Researcher: Which surface of this Nonomuraea protein, from peptidase inhibitor family I36, does the nanobody cover?

Target: MHLTKKAAATMLMAGACVAGTSGAAFATPERAELPGVVSTEAGGVPVATAAAGSLCVYQARDYTSGRYCLSTGDGDLRDNRYHVGTASVNDTVSSFVNRTGYVVEFCNVVNFGTPCVYVPPMSQSPDLGDWDNRFSSIRFHPA

Starting nanobody: EVQLVESGGGVVQPGGSLRLSCVASRITISSRFMAWYRQTPGNQRDWLATIFSSGSTYYADSVKGRFTVSRDNAKNTVYLQMNSLRPEDTALYYCRDGVDDYWGQGTLVTVSS

Modelled complex:
């Protein structure tokens, strides 16, 4: 997958769809629960680098490689770097640990543009599946 | 307009049970996470429980093991089963849509002997 951040969501959904535009993509859910998420409270593998009260995202699967932690939303991950290396956080997240009491929404487009997925409080995922390397913005919702 | 309508509140003795309902109209809850809160006079609303579209549930420590949130998407309804009620559970109970932040008007639960 090259990168594929498209601004298409705005064109296709705005009703300003070009008259010749067609495709089942318009029926794709804009928001969904991320599959495969497990509870941090259920005794999953402890992630010592994820501070209580924060969300940490990781560059590699299984909570490894670069780490970026936040406790408030971030509308543009392109400006953020992991604690090591030079990679942008944008489109490089492969796992996360949410140690907050908030629902976290991860979005494919900056400024919380759809499609997005959300995850519960106190949850983590070692492998994002189809969502690997697709996050460009993050926001928090009260539970 | 979107409405969330809570019902099922009432007066109950300590140790008793109540089941609250929250019926949504003008939105479909099947893809949304929904929550229950409660509020006592002069205080902020306290989060109690959240249910995701998958059916996964999360609870505040104060109610874990006593309250159960559930949903019936065909009826566009969320429920809160409250067991082993205590006087400190006396409050106005609210349903909330987490996606667009809609709130109901609340249903009163009074636990007293």
């Amino acid at each position: 997958m090259h990168l594929t951040k498209k601004a298409a969501a705005t064109m296709l959904m705005a009703g300003a769809c070009v008259a010749g535009t067609s495709g089942a993509a318009f029926a794709t859910p804009e928001r969904a629960e991320l599959p495969g998420v497990v509870s941090t409270e259920a005794g999953g593998v402890p992630v010592a680098t994820a501070a209580a009260g924060s969300l940490c995202v990781y560059q590699a699967r299984d909570y490894t490689s670069g780490r970026y932690c936040l406790s408030t939303g971030d509308g543009d991950l392109r400006d953020n770097r992991y604690h090591v290396g030079t990679a942008s956080v944008n489109d490089t997240v492969s796992s996360f640990v949410n140690r907050t009491g908030y629902v976290v929404e991860f979005c494919n487009v900056v400024n919380f543009g759809t499609p997005c997925v959300y995850v519960p409080p106190m949850s983590q995922s070692p492998d994002l599946g189809d969502w690997d390397n697709r996050f460009s913005s993050i926001r928090f919702h009260p539970a | 307009e979107v409405q969330l309508v809570e019902s099922g509140g009432g007066v109950v003795q300590p140790g008793g049970s109540l089941r609250l309902s929250c019926v949504a109209s003008r939105i479909t809850i099947s893809s949304r996470f929904m929550a229950w809160y409660r509020q006592t006079p002069g205080n902020q609303r306290d989060w109690l429980a959240t249910i995701f579209s998958s059916g996964s549930t999360y609870y505040a420590d104060s109610v874990k093991g006593r309250f159960t949130v559930s949903r019936d998407n065909a009826k566009n309804t969320v429920y809160l089963q409250m067991n082993s009620l205590r006087p400190e559970d006396t409050a106005l109970y609210y349903c909330r849509d987490g996606v667009d932040d809609y709130w109901g008007q609340g249903t009163l639960v009074t636990v007293s002997s």

Modeller: A patch of strands and loops. Binder F33 and F52 lie against target V103 and Y118, and binder Y58 against target P120. Numbering is sequential along each chain, without an antibody scheme. The structures and binding effects here are computed, and none is measured.

Researcher: The first step pairs T50L in CDR2 with V99Y in CDR3. T50 touches target A143, and V99 grazes target R31. What happens?

Modeller: Predicted affinity increases, and this becomes the parent sequence. The pose shifts, with L50 against target V103 and P120, and Y99 against target R31 and Y118. Both larger side chains probably bury more surface, though their contributions are inseparable.

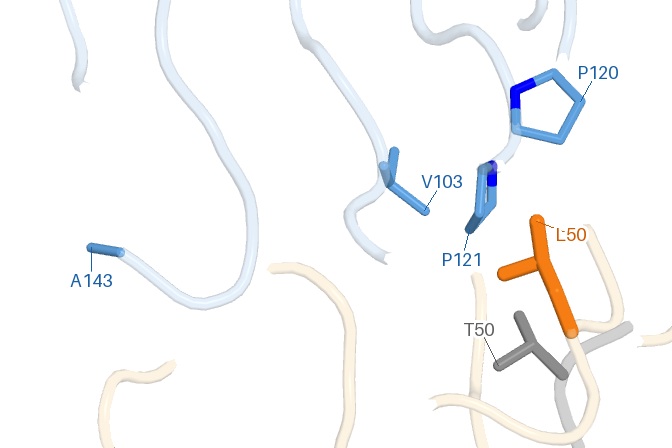
T50L with target V103, P120, P121 and A143, showing the old side chain in gray, the new in orange and the target in blue. In every panel, a dashed line is a polar contact in that particular model; the text counts only contacts that most of the models share.

Researcher: What about Y58F, which removes the hydroxyl from the CDR2 ring on target P120?

Modeller: Predicted affinity decreases sharply, so the parent stays. No reliable pose emerges, and the contacts don't explain why.

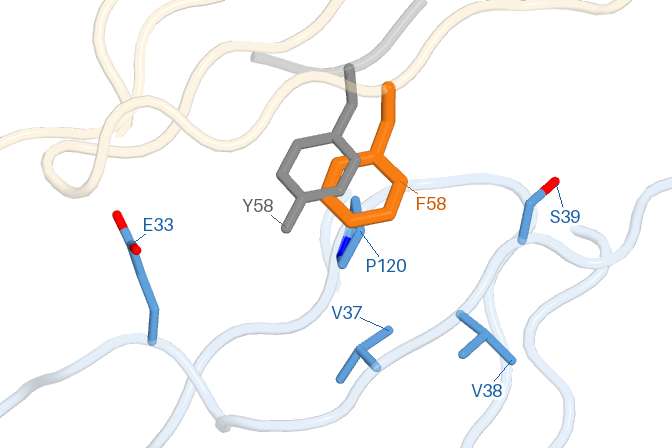
Y58F with target E33, V37, V38, S39 and P120.

Researcher: And F33Y in CDR1? F33 now meets target V103, Y118 and H141.

Modeller: Predicted affinity is essentially unchanged, and F33 stays. Tyrosine keeps the same three partners, so the ring seems to do the work.

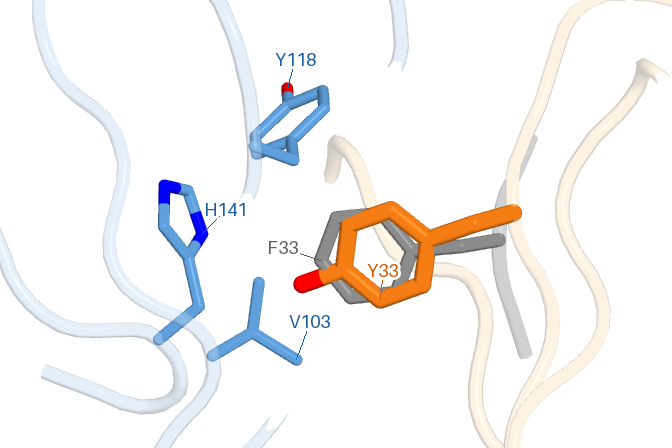
F33Y with target V103, Y118 and H141.

Researcher: G98 in CDR3 hydrogen-bonds to target H141 through its backbone. How does G98L fare?

Modeller: It increases predicted affinity and joins the parent. L98 rests on target P142, as does binder D101, although Y99 leaves target Y118. Leucine probably covers nonpolar surface that glycine leaves open.

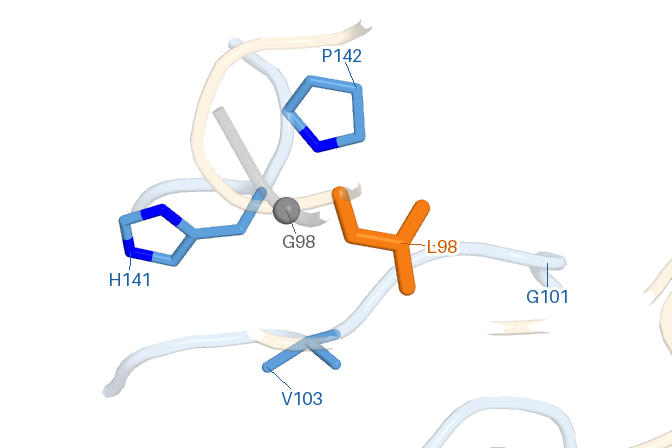
G98L with target G101, V103, H141 and P142.

Researcher: Suppose S31G accompanies F33Y. Binder S31 has no steady contact, while F33 lies on target V103, Y118 and H141.

Modeller: The pair is dropped after a large decrease in predicted affinity, with no dependable pose. Glycine might loosen CDR1, but F33Y is only known to be neutral before G98L, so the cause is uncertain.

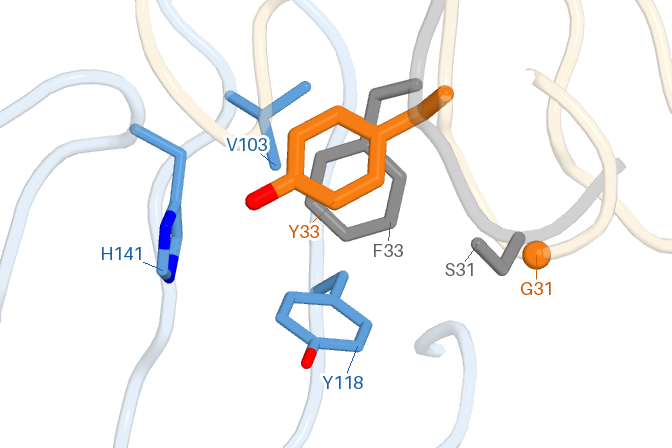
F33Y and S31G with target V103, Y118 and H141.

Researcher: What of L50N with Y58Q? Both old residues touch target P120, and L50 also reaches target V103.

Modeller: Predicted affinity decreases steeply, leaving the parent as it is. The binder finds no convincing placement, plausibly because polar amides cover valine and proline poorly.

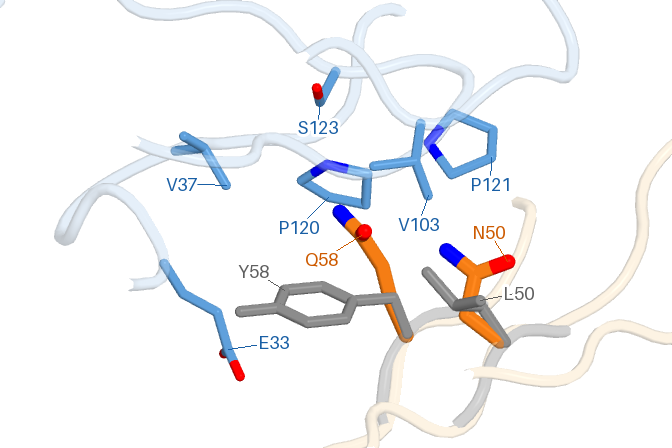
Y58Q and L50N with target E33, V37, V103, P120, P121 and S123.

Researcher: Now Y58F comes with R96T in CDR3. Y58 sits on target P120, and R96 on target P142.

Modeller: Predicted affinity increases greatly, and both are carried forward. F58 spans target V37, V38 and P120, while T96 has no steady contact. Binder F52 also reaches target V37, and S53 hydrogen-bonds to target E33. Phenylalanine suits those valines, yet Y58F alone fares badly earlier, so its value seems to depend on T96, L98 or both.

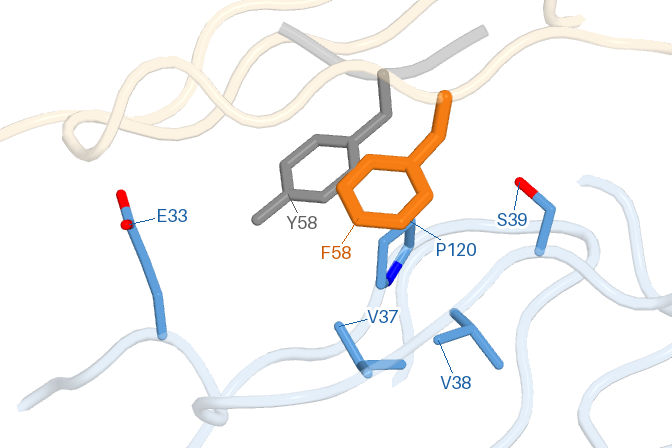
Y58F with target E33, V37, V38, S39 and P120.

Researcher: How about F33W with L98W? F33 contacts target V103 and Y118, and L98 contacts target V103, H141 and P142.

Modeller: A large decrease in predicted affinity rules the pair out. No pose is trustworthy, and two tryptophans may crowd the space around target V103.

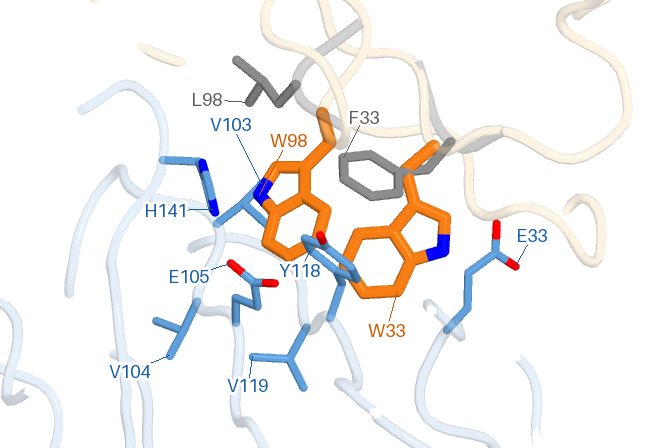
L98W and F33W with target E33, V103, V104, E105, Y118, V119 and H141.

Researcher: Take F33I with F58Y. F33 covers target V103 and Y118, and F58 covers target V37, V38 and P120.

Modeller: The parent stays, as predicted affinity decreases markedly. In a shifted pose, I33 touches target E33 and Y118, and Y58 touches target P120 and P121. Each loses its valine contacts, so either could be responsible.

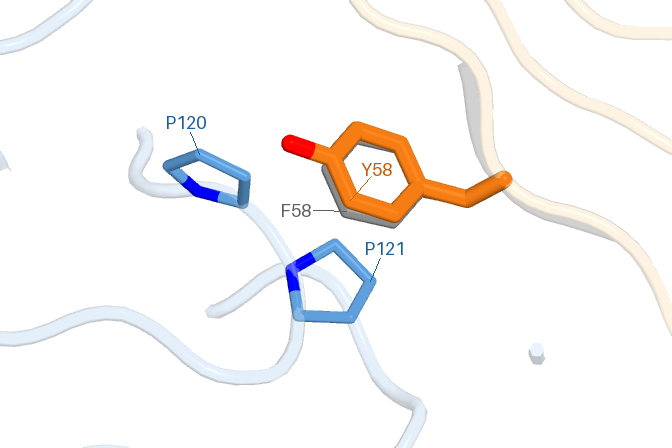
F58Y with target P120 and P121.

Researcher: What do Y99E and D101F do in CDR3? Y99 lies against target R31 and hydrogen-bonds to it through its backbone, while D101 brushes target P142.

Modeller: They decrease predicted affinity greatly and are discarded. No credible pose remains. Glutamate could in principle pair with arginine, but losing the tyrosine ring or adding bulk at 101 may cost more.

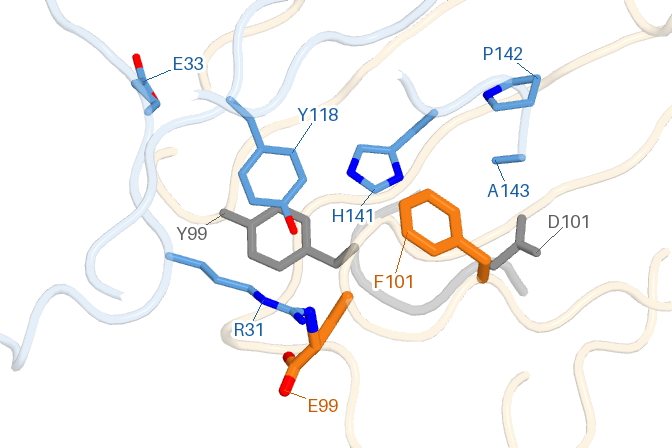
Y99E and D101F with target R31, E33, Y118, H141, P142 and A143.

Researcher: S53 in CDR2 hydrogen-bonds to target E33 through both backbone and side chain. What does S53H do?

Modeller: Predicted affinity decreases heavily, so serine stays. The pose moves, and H53 merely grazes target R31. Histidine is probably too large to reproduce serine's close bonds.

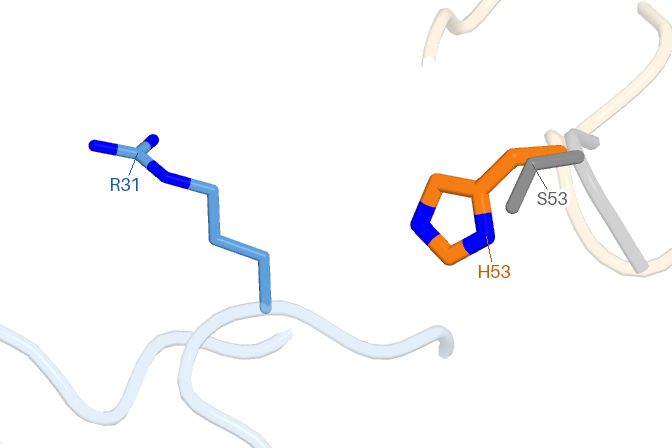
S53H with target R31.

Researcher: And S53D, replacing that same partner of target E33?

Modeller: Predicted affinity decreases, though less severely, and serine stays again. D53 has no steady contact. Its side chain cannot donate the hydrogen bond, and its negative charge likely repels the glutamate.

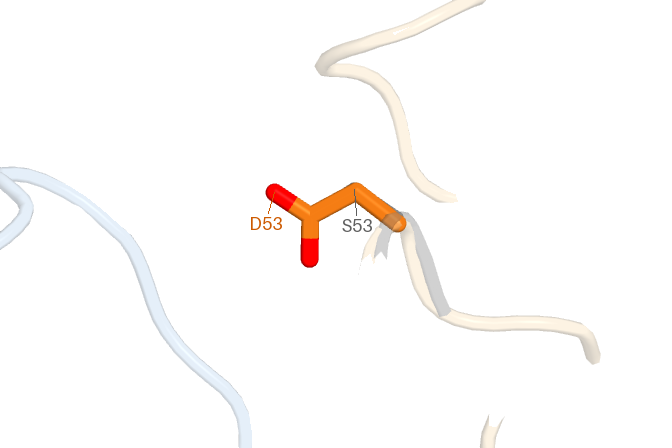
S53D, with no target residue close enough to draw.

Researcher: Consider S31G with L98G. Binder S31 skims target E33, and L98 touches target V103, H141 and P142.

Modeller: The result is a decrease in predicted affinity, and neither is kept. G31 has no steady contact, and G98 has only a backbone hydrogen bond to target H141. Lost leucine packing is a plausible cause.

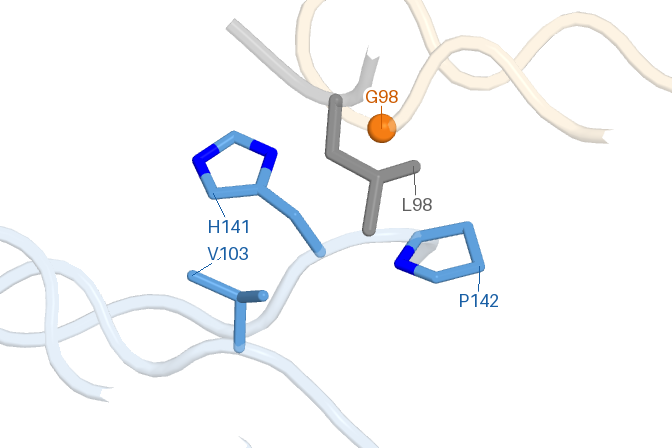
L98G with target V103, H141 and P142.

Researcher: What if F33R replaces the ring on target V103 and Y118?

Modeller: Predicted affinity decreases drastically, and F33 remains. The binder has no reliable pose, probably because a flexible, charged side chain suits this nonpolar spot poorly.

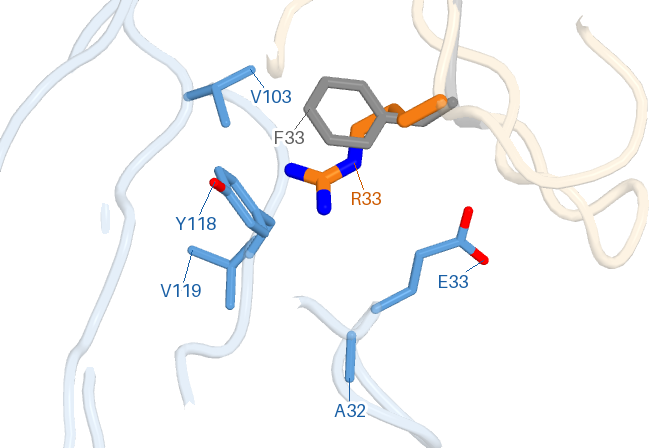
F33R with target A32, E33, V103, Y118 and V119.

Researcher: And L98G alone, removing the side chain from target V103, H141 and P142?

Modeller: Predicted affinity decreases, much as it does with S31G included, so L98 stays. G98 bonds to target H141 through its backbone, while binder F52 leaves target V37 and S53 leaves target E33. Leucine may therefore also help position CDR2.

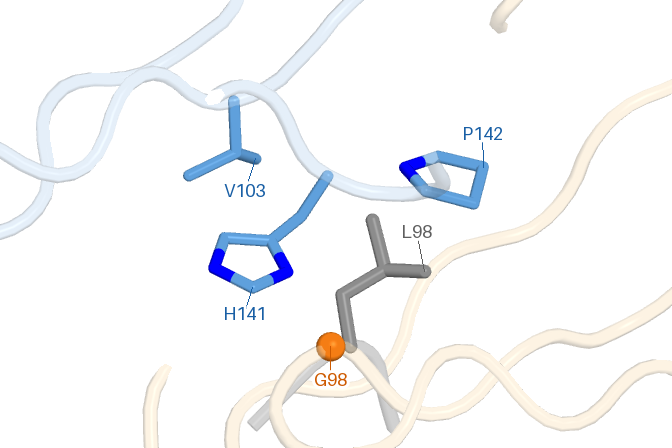
L98G with target V103, H141 and P142.

Researcher: What about L50T with Y99R? L50 rests on target P120, and Y99 touches and hydrogen-bonds to target R31.

Modeller: Together they decrease predicted affinity, and the parent stands. T50 meets target P121, R99 meets target Y118, and binder D100 loses its salt bridge to target R31. Repulsion between the arginines may contribute, as may threonine's smaller nonpolar surface.

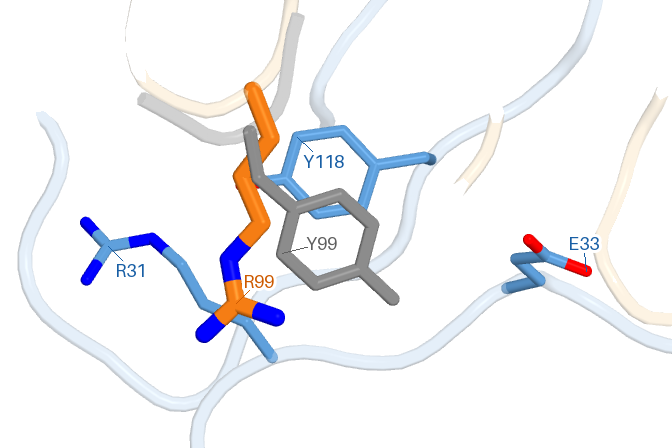
Y99R with target R31, E33 and Y118.

Researcher: Which design is best overall?

Modeller: The one carrying T50L, Y58F, R96T, G98L and V99Y. Its predicted affinity is far above the start, and its interface is modelled with confidence.

Best design: EVQLVESGGGVVQPGGSLRLSCVASRITISSRFMAWYRQTPGNQRDWLALIFSSGSTFYADSVKGRFTVSRDNAKNTVYLQMNSLRPEDTALYYCTDLYDDYWGQGTLVTVSS

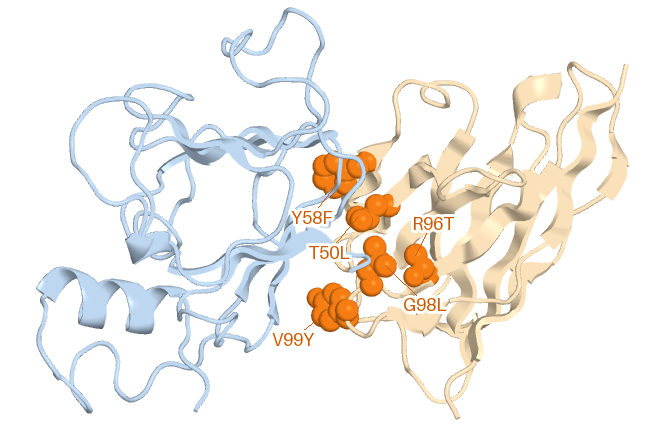
The whole final complex, with the target pale blue, the binder pale orange and side chains that differ from the start as orange spheres.

Researcher: So what does this target want from a binder?

Modeller: The predictions favor nonpolar cover with polar anchors at its edge. Binder position 33 needs a phenylalanine-sized ring on target V103 and Y118, and 98 suits leucine on target V103, H141 and P142. Binder L50, F52 and F58 cover target P120, with both rings reaching target V37, although F58 is favored only alongside T96 and L98. At the edge, small, neutral S53 bonds to target E33, while Y99 and D100 engage target R31.

The predictions disfavor arginine at binder 33, histidine or aspartate at 53, and glycine at 98. On the weaker evidence of paired substitutions, they also disfavor polar side chains at 50 and 58, tryptophans at 33 and 98, and a charge at 99.